Our target is a helix-turn-helix protein from Spirosomataceae, or possibly one domain of it. The site consists mainly of strands that mix acidic and hydrophobic side chains, together with part of a helix. The binder is a nanobody of 114 residues.

Here is the target: MKSKKDLIVDAQPVKEKSVIKLIVEGEEGSLWGRVEYENNLIVDEADSIEQLQKQMRQLLSDFHDLDSKSYEFVIEFDLTAFFIEFDFLKMTKIAELSGLNGSLVRQYATGKKHPSAKQAEKIENAVKQLAQQLSNVHIYAR

And here is the starting binder: QVQLVESGGGLVQAEGSLRLSCLVSGDFGSLYIMGWYRQAPGKQREFVARIASNGRTRYADSVRGRFTISKDNSKKTLYLQMGSLQPEDTAVYYCRLRGWGPYWGQGTQVTVSS

Predicted complex (target, then binder):
Amino acid sequence: MKSKKDLIVDAQPVKEKSVIKLIVEGEEGSLWGRVEYENNLIVDEADSIEQLQKQMRQLLSDFHDLDSKSYEFVIEFDLTAFFIEFDFLKMTKIAELSGLNGSLVRQYATGKKHPSAKQAEKIENAVKQLAQQLSNVHIYAR
Amino acid sequence: QVQLVESGGGLVQAEGSLRLSCLVSGDFGSLYIMGWYRQAPGKQREFVARIASNGRTRYADSVRGRFTISKDNSKKTLYLQMGSLQPEDTAVYYCRLRGWGPYWGQGTQVTVSS
Repeated sequence: MKSKKDLIVDAQPVKEKSVIKLIVEGEEGSLWGRVEYENNLIVDEADSIEQLQKQMRQLLSDFHDLDSKSYEFVIEFDLTAFFIEFDFLKMTKIAELSGLNGSLVRQYATGKKHPSAKQAEKIENAVKQLAQQLSNVHIYAR
Repeated sequence: QVQLVESGGGLVQAEGSLRLSCLVSGDFGSLYIMGWYRQAPGKQREFVARIASNGRTRYADSVRGRFTISKDNSKKTLYLQMGSLQPEDTAVYYCRLRGWGPYWGQGTQVTVSS
């Protein structure tokens, strides 16, 4: 085991923020969110993830005295909420990248059908691959 | 397991008032969203009013100023005070609670005669 002196030297950088899971589900164009904190469930609804997070931070502050600077949200979307928030994505292209039928993905986006865990994983993997491709893009000015 | 039981519906004359109640049994939760929806014959279920845990309320435009939503956490009860009722308010009214999942009551009929 390293000495106390080594642990003090190794104690930086400060990665101080805890992580709180925010589950987000879409319904009729709105985002419904829930957070479990210290065995309490906190629920709210908003039109965007930005507004939902703001409202949720306020509830955590008001009811649990939780400093909004002490944590970050890890956000998990159902597919309806995902396509509400990321409405600039072409569903047909996401379906192609996922190896899924475009009509079926549209039914997931509207909430008419819900994907299996395997189908949801295919969509998530496609989205993550797209994100990696985008991070490598350089724009050339002519 | 959450159960929602509505009461207070009935037949009322136009311009009359009713108060609906929704008793929550099972897991109530302190920071849930609760609300009222309604469904008229042949129409889709529509939003009426919602109350957040911090007391923030929202209303459909068609009922704003006439209806008041409230709740009493100690009694696990949601209320809808309906005033200035009109025939178009005729519907089955449903209580909804959003917690670990969405929960719905069985509904209570409100009929407003002209």

Every structure and outcome that follows is a model's prediction, plausible but unchecked by experiment. Residues are numbered sequentially along each chain, without an antibody numbering scheme.

At the start, the binder's CDR1 lays L31 against target I42 and F63, with a backbone hydrogen bond to V43, while I33 covers target V43, D44 and E45. In CDR2, R50 and R56 form salt bridges with target E45 and D44 respectively, and N54 touches target L59. In CDR3, R96 and R98 pair with target E27, R98 also rests on target W32, and W100 meets target E36 and L41.

Each design makes one or more swaps in the best binder so far, which we call the baseline.

## Design 1: S30R and R98L

S30R and R98L in the binder, compared with the baseline, produce far looser predicted binding. Beforehand, binder S30 in CDR1 only grazes target N40, while R98 in CDR3 engages target E27 and W32. Afterward, the binder cannot be placed reliably, so we have no new contacts to read, and this design alone cannot divide the blame.

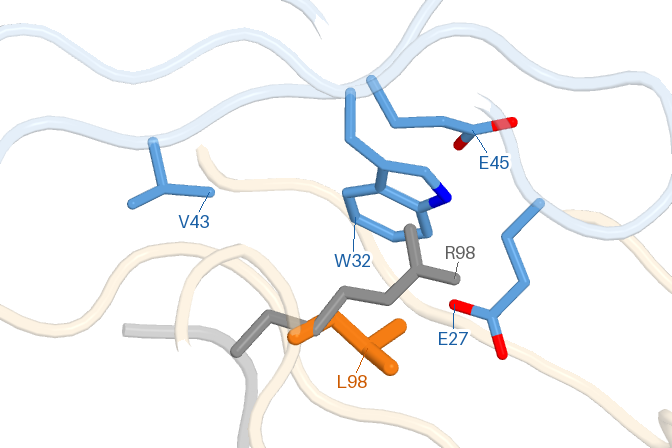
R98L is shown near target E27, W32, V43 and E45, with the old side chain gray, the new one orange and target residues blue. Dashes in these pictures mark polar contacts in a single prediction; the text counts only contacts that most of the models share.

## Design 2: R98L

With R98L alone, the modelled complex seems far more loosely bound. Again no dependable pose emerges, so this swap is damaging even without S30R. Leucine could in principle lie against target W32, but it offers nothing polar to target E27. We can infer that a purely greasy side chain suits this acidic spot poorly.

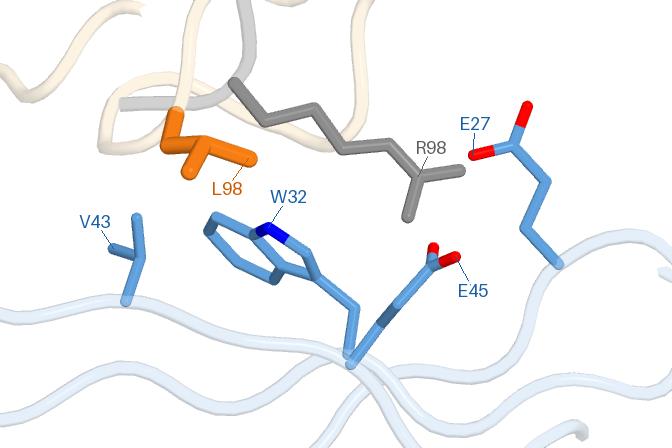
Here is R98L among target E27, W32, V43 and E45.

## Design 3: R98G

For R98G, the affinity prediction is a steep decline from the baseline. Glycine removes the whole side chain that lies on target W32 and reaches E27, and the model cannot settle where the binder sits. Losing packing and polar contact together is the likely cause. The starting binder remains our baseline.

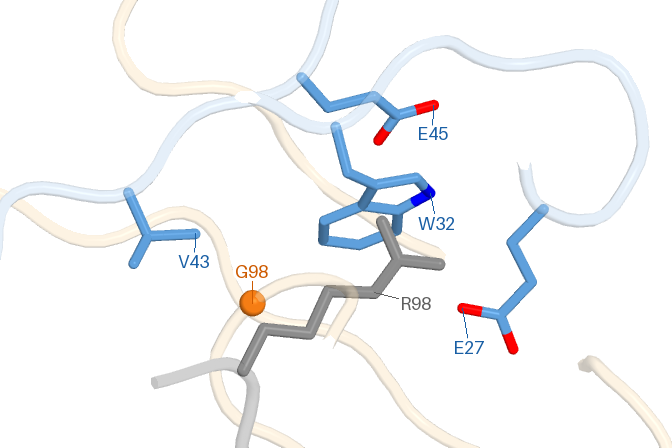
R98G appears with target E27, W32, V43 and E45.

## Design 4: R56K and R96N

The pairing of R56K and R96N is worth a look, because it severely impairs predicted binding. In the baseline, R56 in CDR2 bridges to target D44, and R96 in CDR3 to target E27. Lysine keeps the charge with less reach, while asparagine is short and neutral. Either bridge might suffer, but we get no trustworthy pose and cannot separate the swaps.

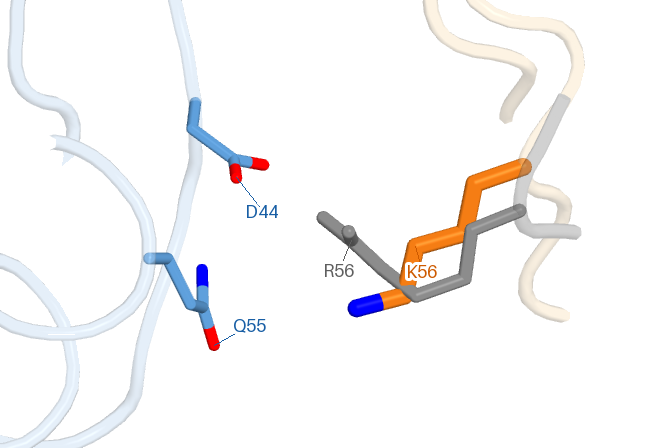
R56K is drawn beside target D44 and Q55.

## Design 5: Y32I and S53Y

The Y32I and S53Y variant is expected to keep roughly the affinity of the baseline. In CDR1, binder Y32 brushes target V43, and isoleucine stays just as lightly against L41 and V43. In CDR2, S53 skims target L59 and F63, whereas tyrosine settles onto F63. Binder R50 also gains a hydrogen bond to target S30. The added contacts bring no clear advantage, so neither swap is kept.

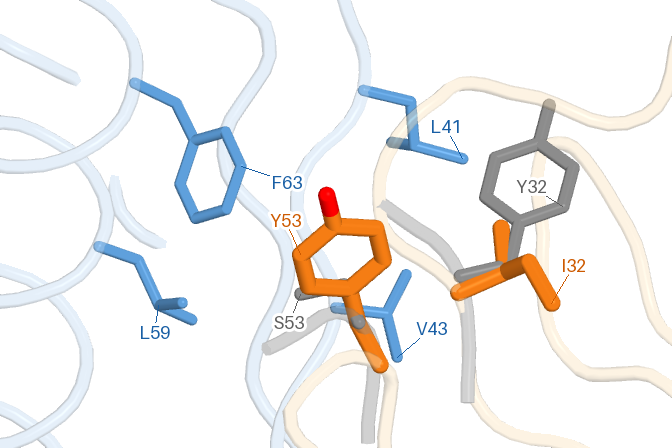
S53Y and Y32I are shown with target L41, V43, L59 and F63.

## Design 6: W100Y

W100Y, compared with the baseline, produces tighter predicted binding. Tryptophan at this CDR3 position rests against target E36 and L41. Tyrosine keeps those contacts, adds packing against target R34 and forms a hydrogen bond to E36. Meanwhile, binder S30 now lies against target L41 and hydrogen-bonds to its backbone.

A reasonable reading is that the smaller ring still covers the hydrophobic surface while its hydroxyl suits the neighboring acid. We carry W100Y forward in a new baseline.

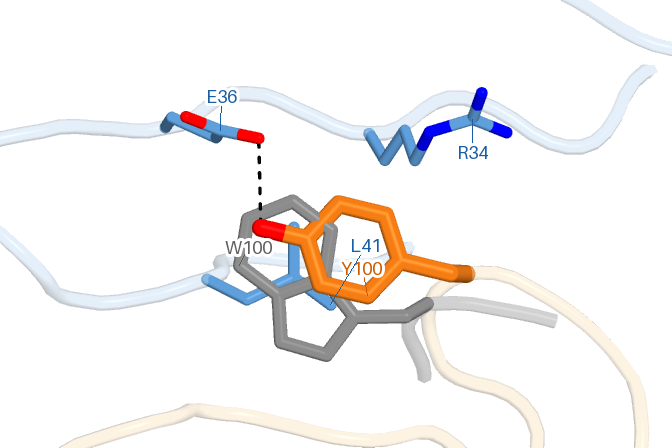
W100Y sits among target R34, E36 and L41.

## Design 7: D27N and R58H

With D27N and R58H, the computed complex seems far more loosely bound. Binder position 27, in CDR1, has no lasting target contact before or after. R58 in CDR2 forms a salt bridge with target E45 in this baseline, and histidine loses it. Binder Y100 also comes off target R34. The missing bridge is the natural suspect, since histidine is shorter and mostly neutral, but D27N may contribute.

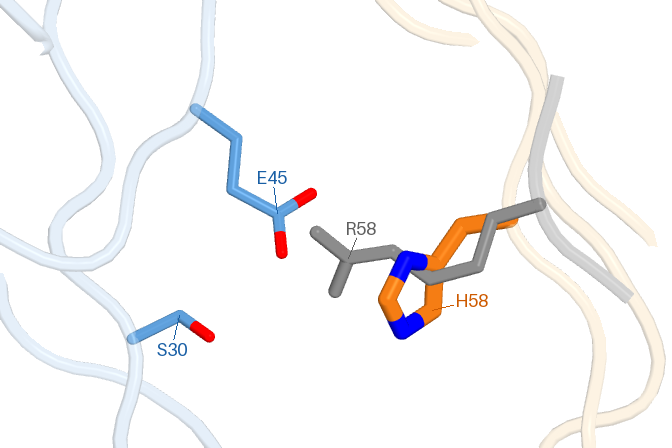
R58H is drawn with target S30 and E45.

## Design 8: S53A and P102S

For S53A with P102S, the affinity prediction is an improvement over the baseline. Binder S53 only skirts target V43, L59 and F63, whereas alanine sits against F63. Dropping a hydroxyl plausibly suits that hydrophobic patch. Position 102 in CDR3 makes no sustained target contact as proline or serine, though it could affect the loop's shape. We cannot credit either swap alone, and both join W100Y in the baseline.

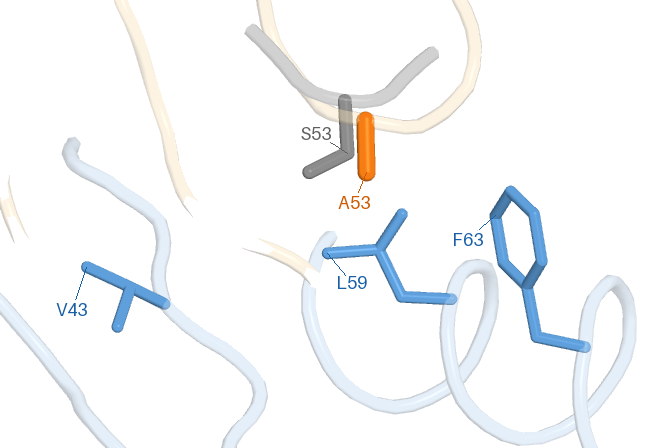
S53A is shown near target V43, L59 and F63.

## Design 9: R50G

R50G deserves a look, because it impairs predicted binding. This CDR2 arginine lies against target W32 and E45 and forms a salt bridge with E45. Glycine keeps none of that. The position appears to benefit from a long side chain that can both cover a ring and reach an acid.

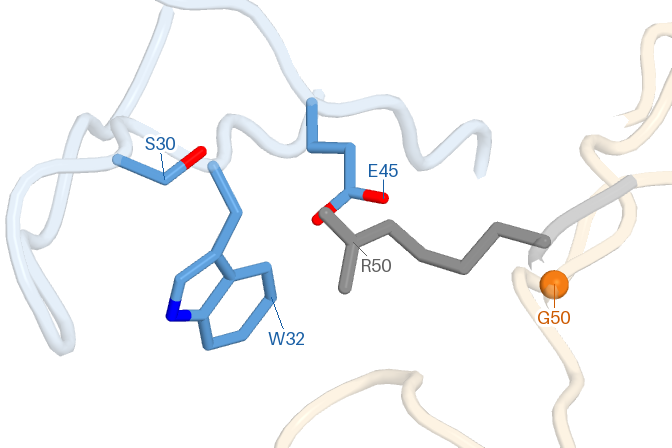
Here is R50G with target S30, W32 and E45.

## Design 10: Y32Q and R50F

The Y32Q and R50F variant is predicted to lose affinity. Binder position 32 leans on target L41 as either tyrosine or glutamine. Phenylalanine at binder position 50 keeps contact with target W32 but gives up E45. Together with the glycine result, this suggests that packing alone cannot replace the salt bridge, although Y32Q may share the blame.

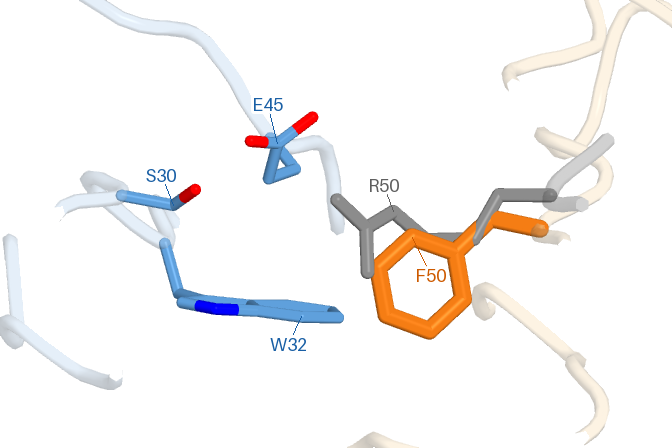
R50F appears beside target S30, W32 and E45.

## Design 11: R56S and G99L

R56S and G99L, set against the baseline, produce much looser modelled binding. Binder R56 pairs with target D44 and rests on Q55, and serine holds neither. In CDR3, G99 lightly touches target R34, L41 and V43, while leucine presses on L41. Elsewhere, binder Y32 leaves target L41, and binder A53 and N54 leave target F63. The added bulk may shift the binder, but the swaps' effects are entangled here.

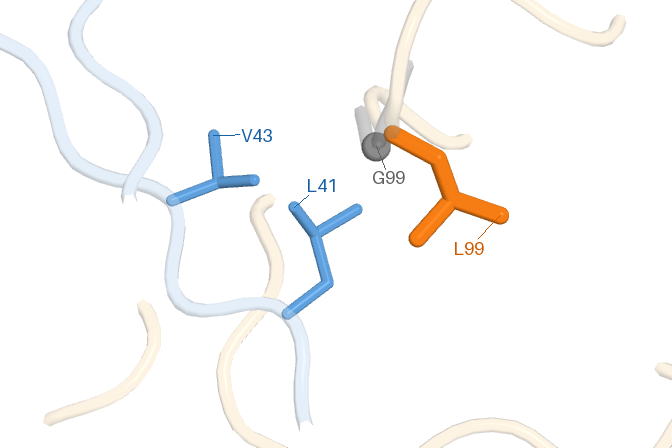
G99L is drawn next to target L41 and V43.

## Design 12: R56Q

With R56Q, the predicted complex seems more loosely bound. Glutamine is polar and fairly long, yet it keeps neither the bridge to target D44 nor the contact with Q55. Binder R50 also slips off target W32. Polarity without arginine's charge and reach appears insufficient here.

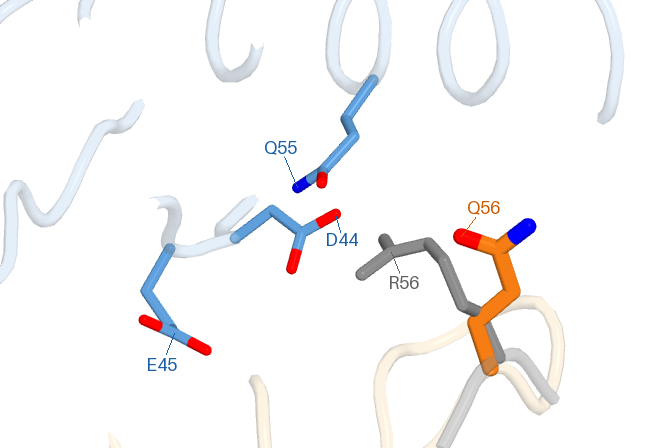
R56Q is shown with target D44, E45 and Q55.

## Design 13: R56H

For R56H, computed affinity declines from the baseline. Histidine likewise fails to hold target D44 or Q55, and target W32 trades its contact with binder R50 for one with binder R96. A short, largely uncharged ring is presumably a poor partner for that aspartate.

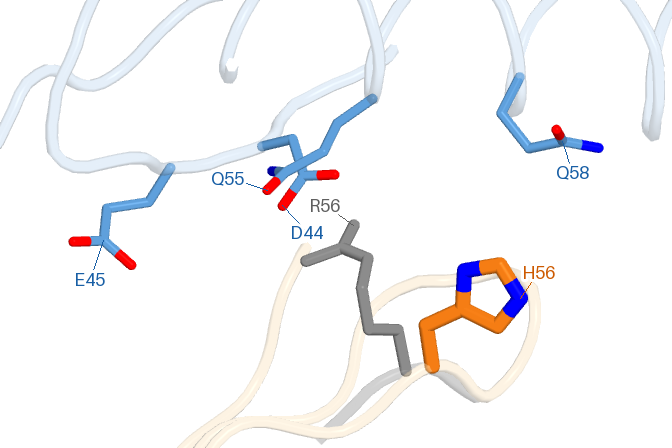
R56H appears near target D44, E45, Q55 and Q58.

## Design 14: R56G

R56G is worth a look, because it weakens binding in the model. The contacts of position 56 disappear, and other binder residues rearrange. R50 leaves target W32, bridges to D44 and hydrogen-bonds to the backbone of E45, while binder R96 moves onto W32. So target D44 finds another partner, but apparently that does not make up for losing R56.

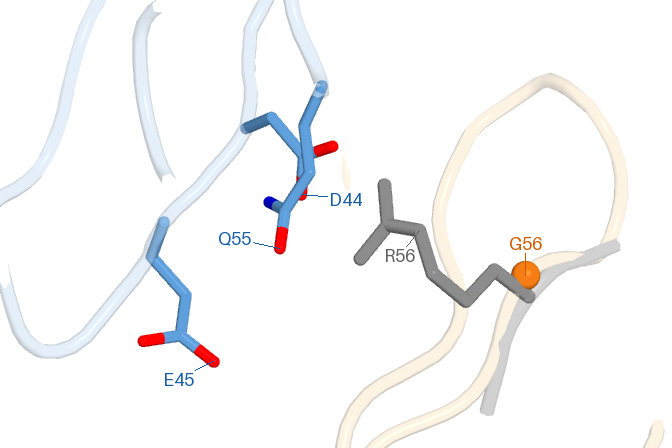
Here is R56G beside target D44, E45 and Q55.

## Design 15: R98Q

The R98Q variant is predicted to keep about the same affinity as the baseline. Binder R98 now bridges to target E25 and E27 and lies on W32. Glutamine gives up the bridges but rests against target W32 and V43. Binder R96 gains contact with W32, while binder Y32 and Y100 lose target L41 and R34 respectively.

So, at least in this baseline, position 98 seems able to do without a charge. Perhaps glutamine's polar tip is tolerated beside the acids in a way that leucine is not. With no clear gain, we keep arginine.

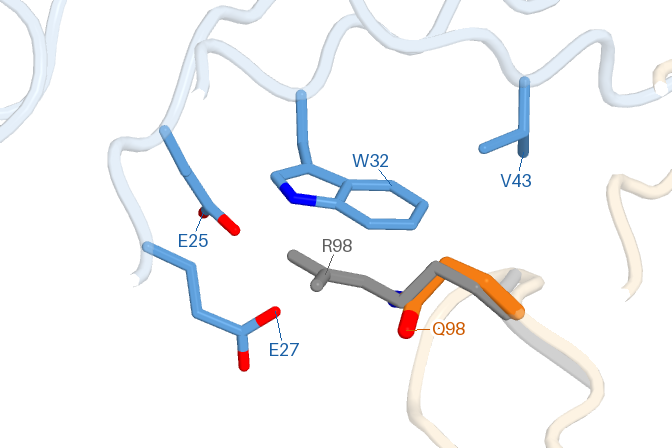
R98Q is drawn among target E25, E27, W32 and V43.

## Design 16: R98L and Y100W

R98L and Y100W, compared with the baseline, produce far looser predicted binding. Leucine stays on target W32 but loses the bridges to E25 and E27. Tryptophan retains target E36 and L41, without tyrosine's hydrogen bond or its contact with R34. Binder I33 gains target E45, and binder Y32 loses target L41. Both swaps probably hurt, given the earlier single comparisons at these positions.

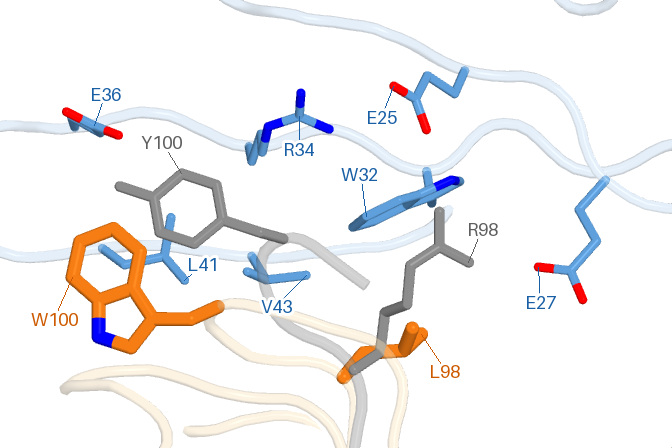
Y100W and R98L are shown with target E25, E27, W32, R34, E36 and L41.

## Design 17: L31W and R98L

With L31W and R98L, the modelled complex seems much more loosely bound. In CDR1, tryptophan preserves leucine's contacts with target I42, F63 and V43, and adds a backbone hydrogen bond to L41. Binder L98 lies on target W32 and V43 without arginine's salt bridges, and binder Y100 loses target R34. R98L is the likelier culprit, and the effect of L31W alone remains unknown.

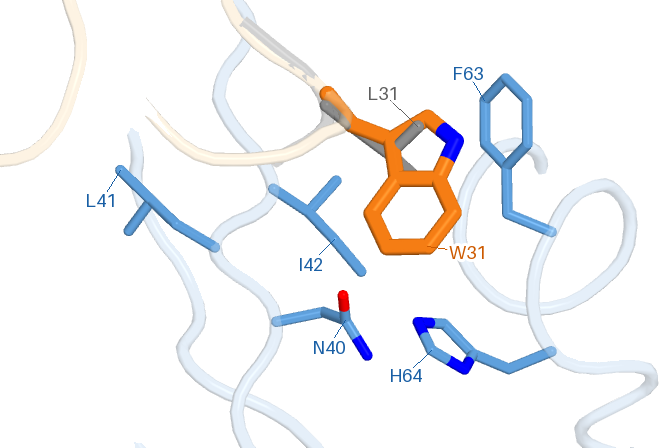
L31W sits near target N40, L41, I42, F63 and H64.

## Design 18: I33F and G99Y

For I33F with G99Y, predicted affinity falls below the baseline. In CDR1, I33 contacts target W32 and V43, and phenylalanine extends this to D44 and E45. Tyrosine at binder position 99 rests on target L41, which glycine only grazes. However, binder L31 loses its backbone hydrogen bond with target V43, and binder Y32 comes off L41. One or both rings may crowd CDR1 out of alignment.

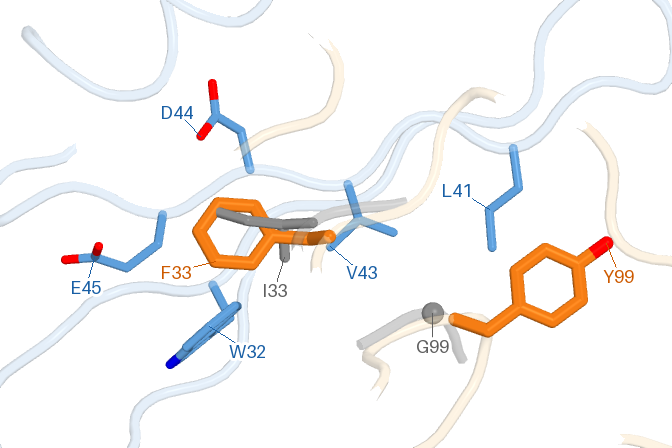
I33F and G99Y are drawn with target W32, L41, V43, D44 and E45.

## What this target wants

The best binder overall is design 8, carrying S53A, W100Y and P102S. It is predicted to bind far better than the start, with moderate confidence in the modelled interface.

Here is its sequence: QVQLVESGGGLVQAEGSLRLSCLVSGDFGSLYIMGWYRQAPGKQREFVARIAANGRTRYADSVRGRFTISKDNSKKTLYLQMGSLQPEDTAVYYCRLRGYGSYWGQGTQVTVSS

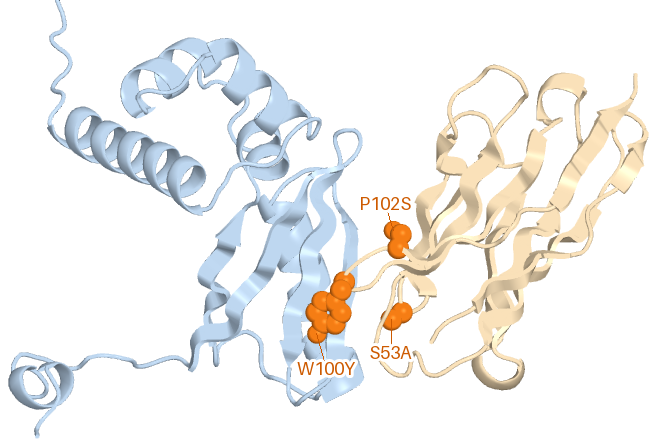
The whole final complex shows the target in pale blue and the binder in pale orange, with side chains that differ from the start as orange spheres.

First, the predictions favor arginines facing the target's acids. Binder R50 pairs with target E45, and R56 with target D44, and single swaps support keeping both. R58 reaches target E45 and D47, and R96 reaches target E27, though their evidence comes from paired swaps. At binder position 98, the preference seems to be a long side chain with a polar tip lying on target W32, either arginine or glutamine.

Second, they favor a close fit over the hydrophobic surface. Binder L31, Y32 and I33 together cover target W32, L41, I42, V43 and F63, with L31 holding a backbone hydrogen bond to V43. Binder N54 meets the target helix at L59, D62 and F63. Tyrosine is preferred over tryptophan at binder position 100, where it both packs and hydrogen-bonds to target E36. Alanine at 53 fits against target F63, although its benefit is seen only together with P102S.

Finally, the predictions argue against leucine or glycine at binder position 98, and against neutral replacements for the CDR2 arginines. More tentatively, they discourage bulk at 99, which appears only in paired swaps. Extra contacts alone are a poor guide here: the favored designs add packing while preserving the salt bridges and the backbone pairing.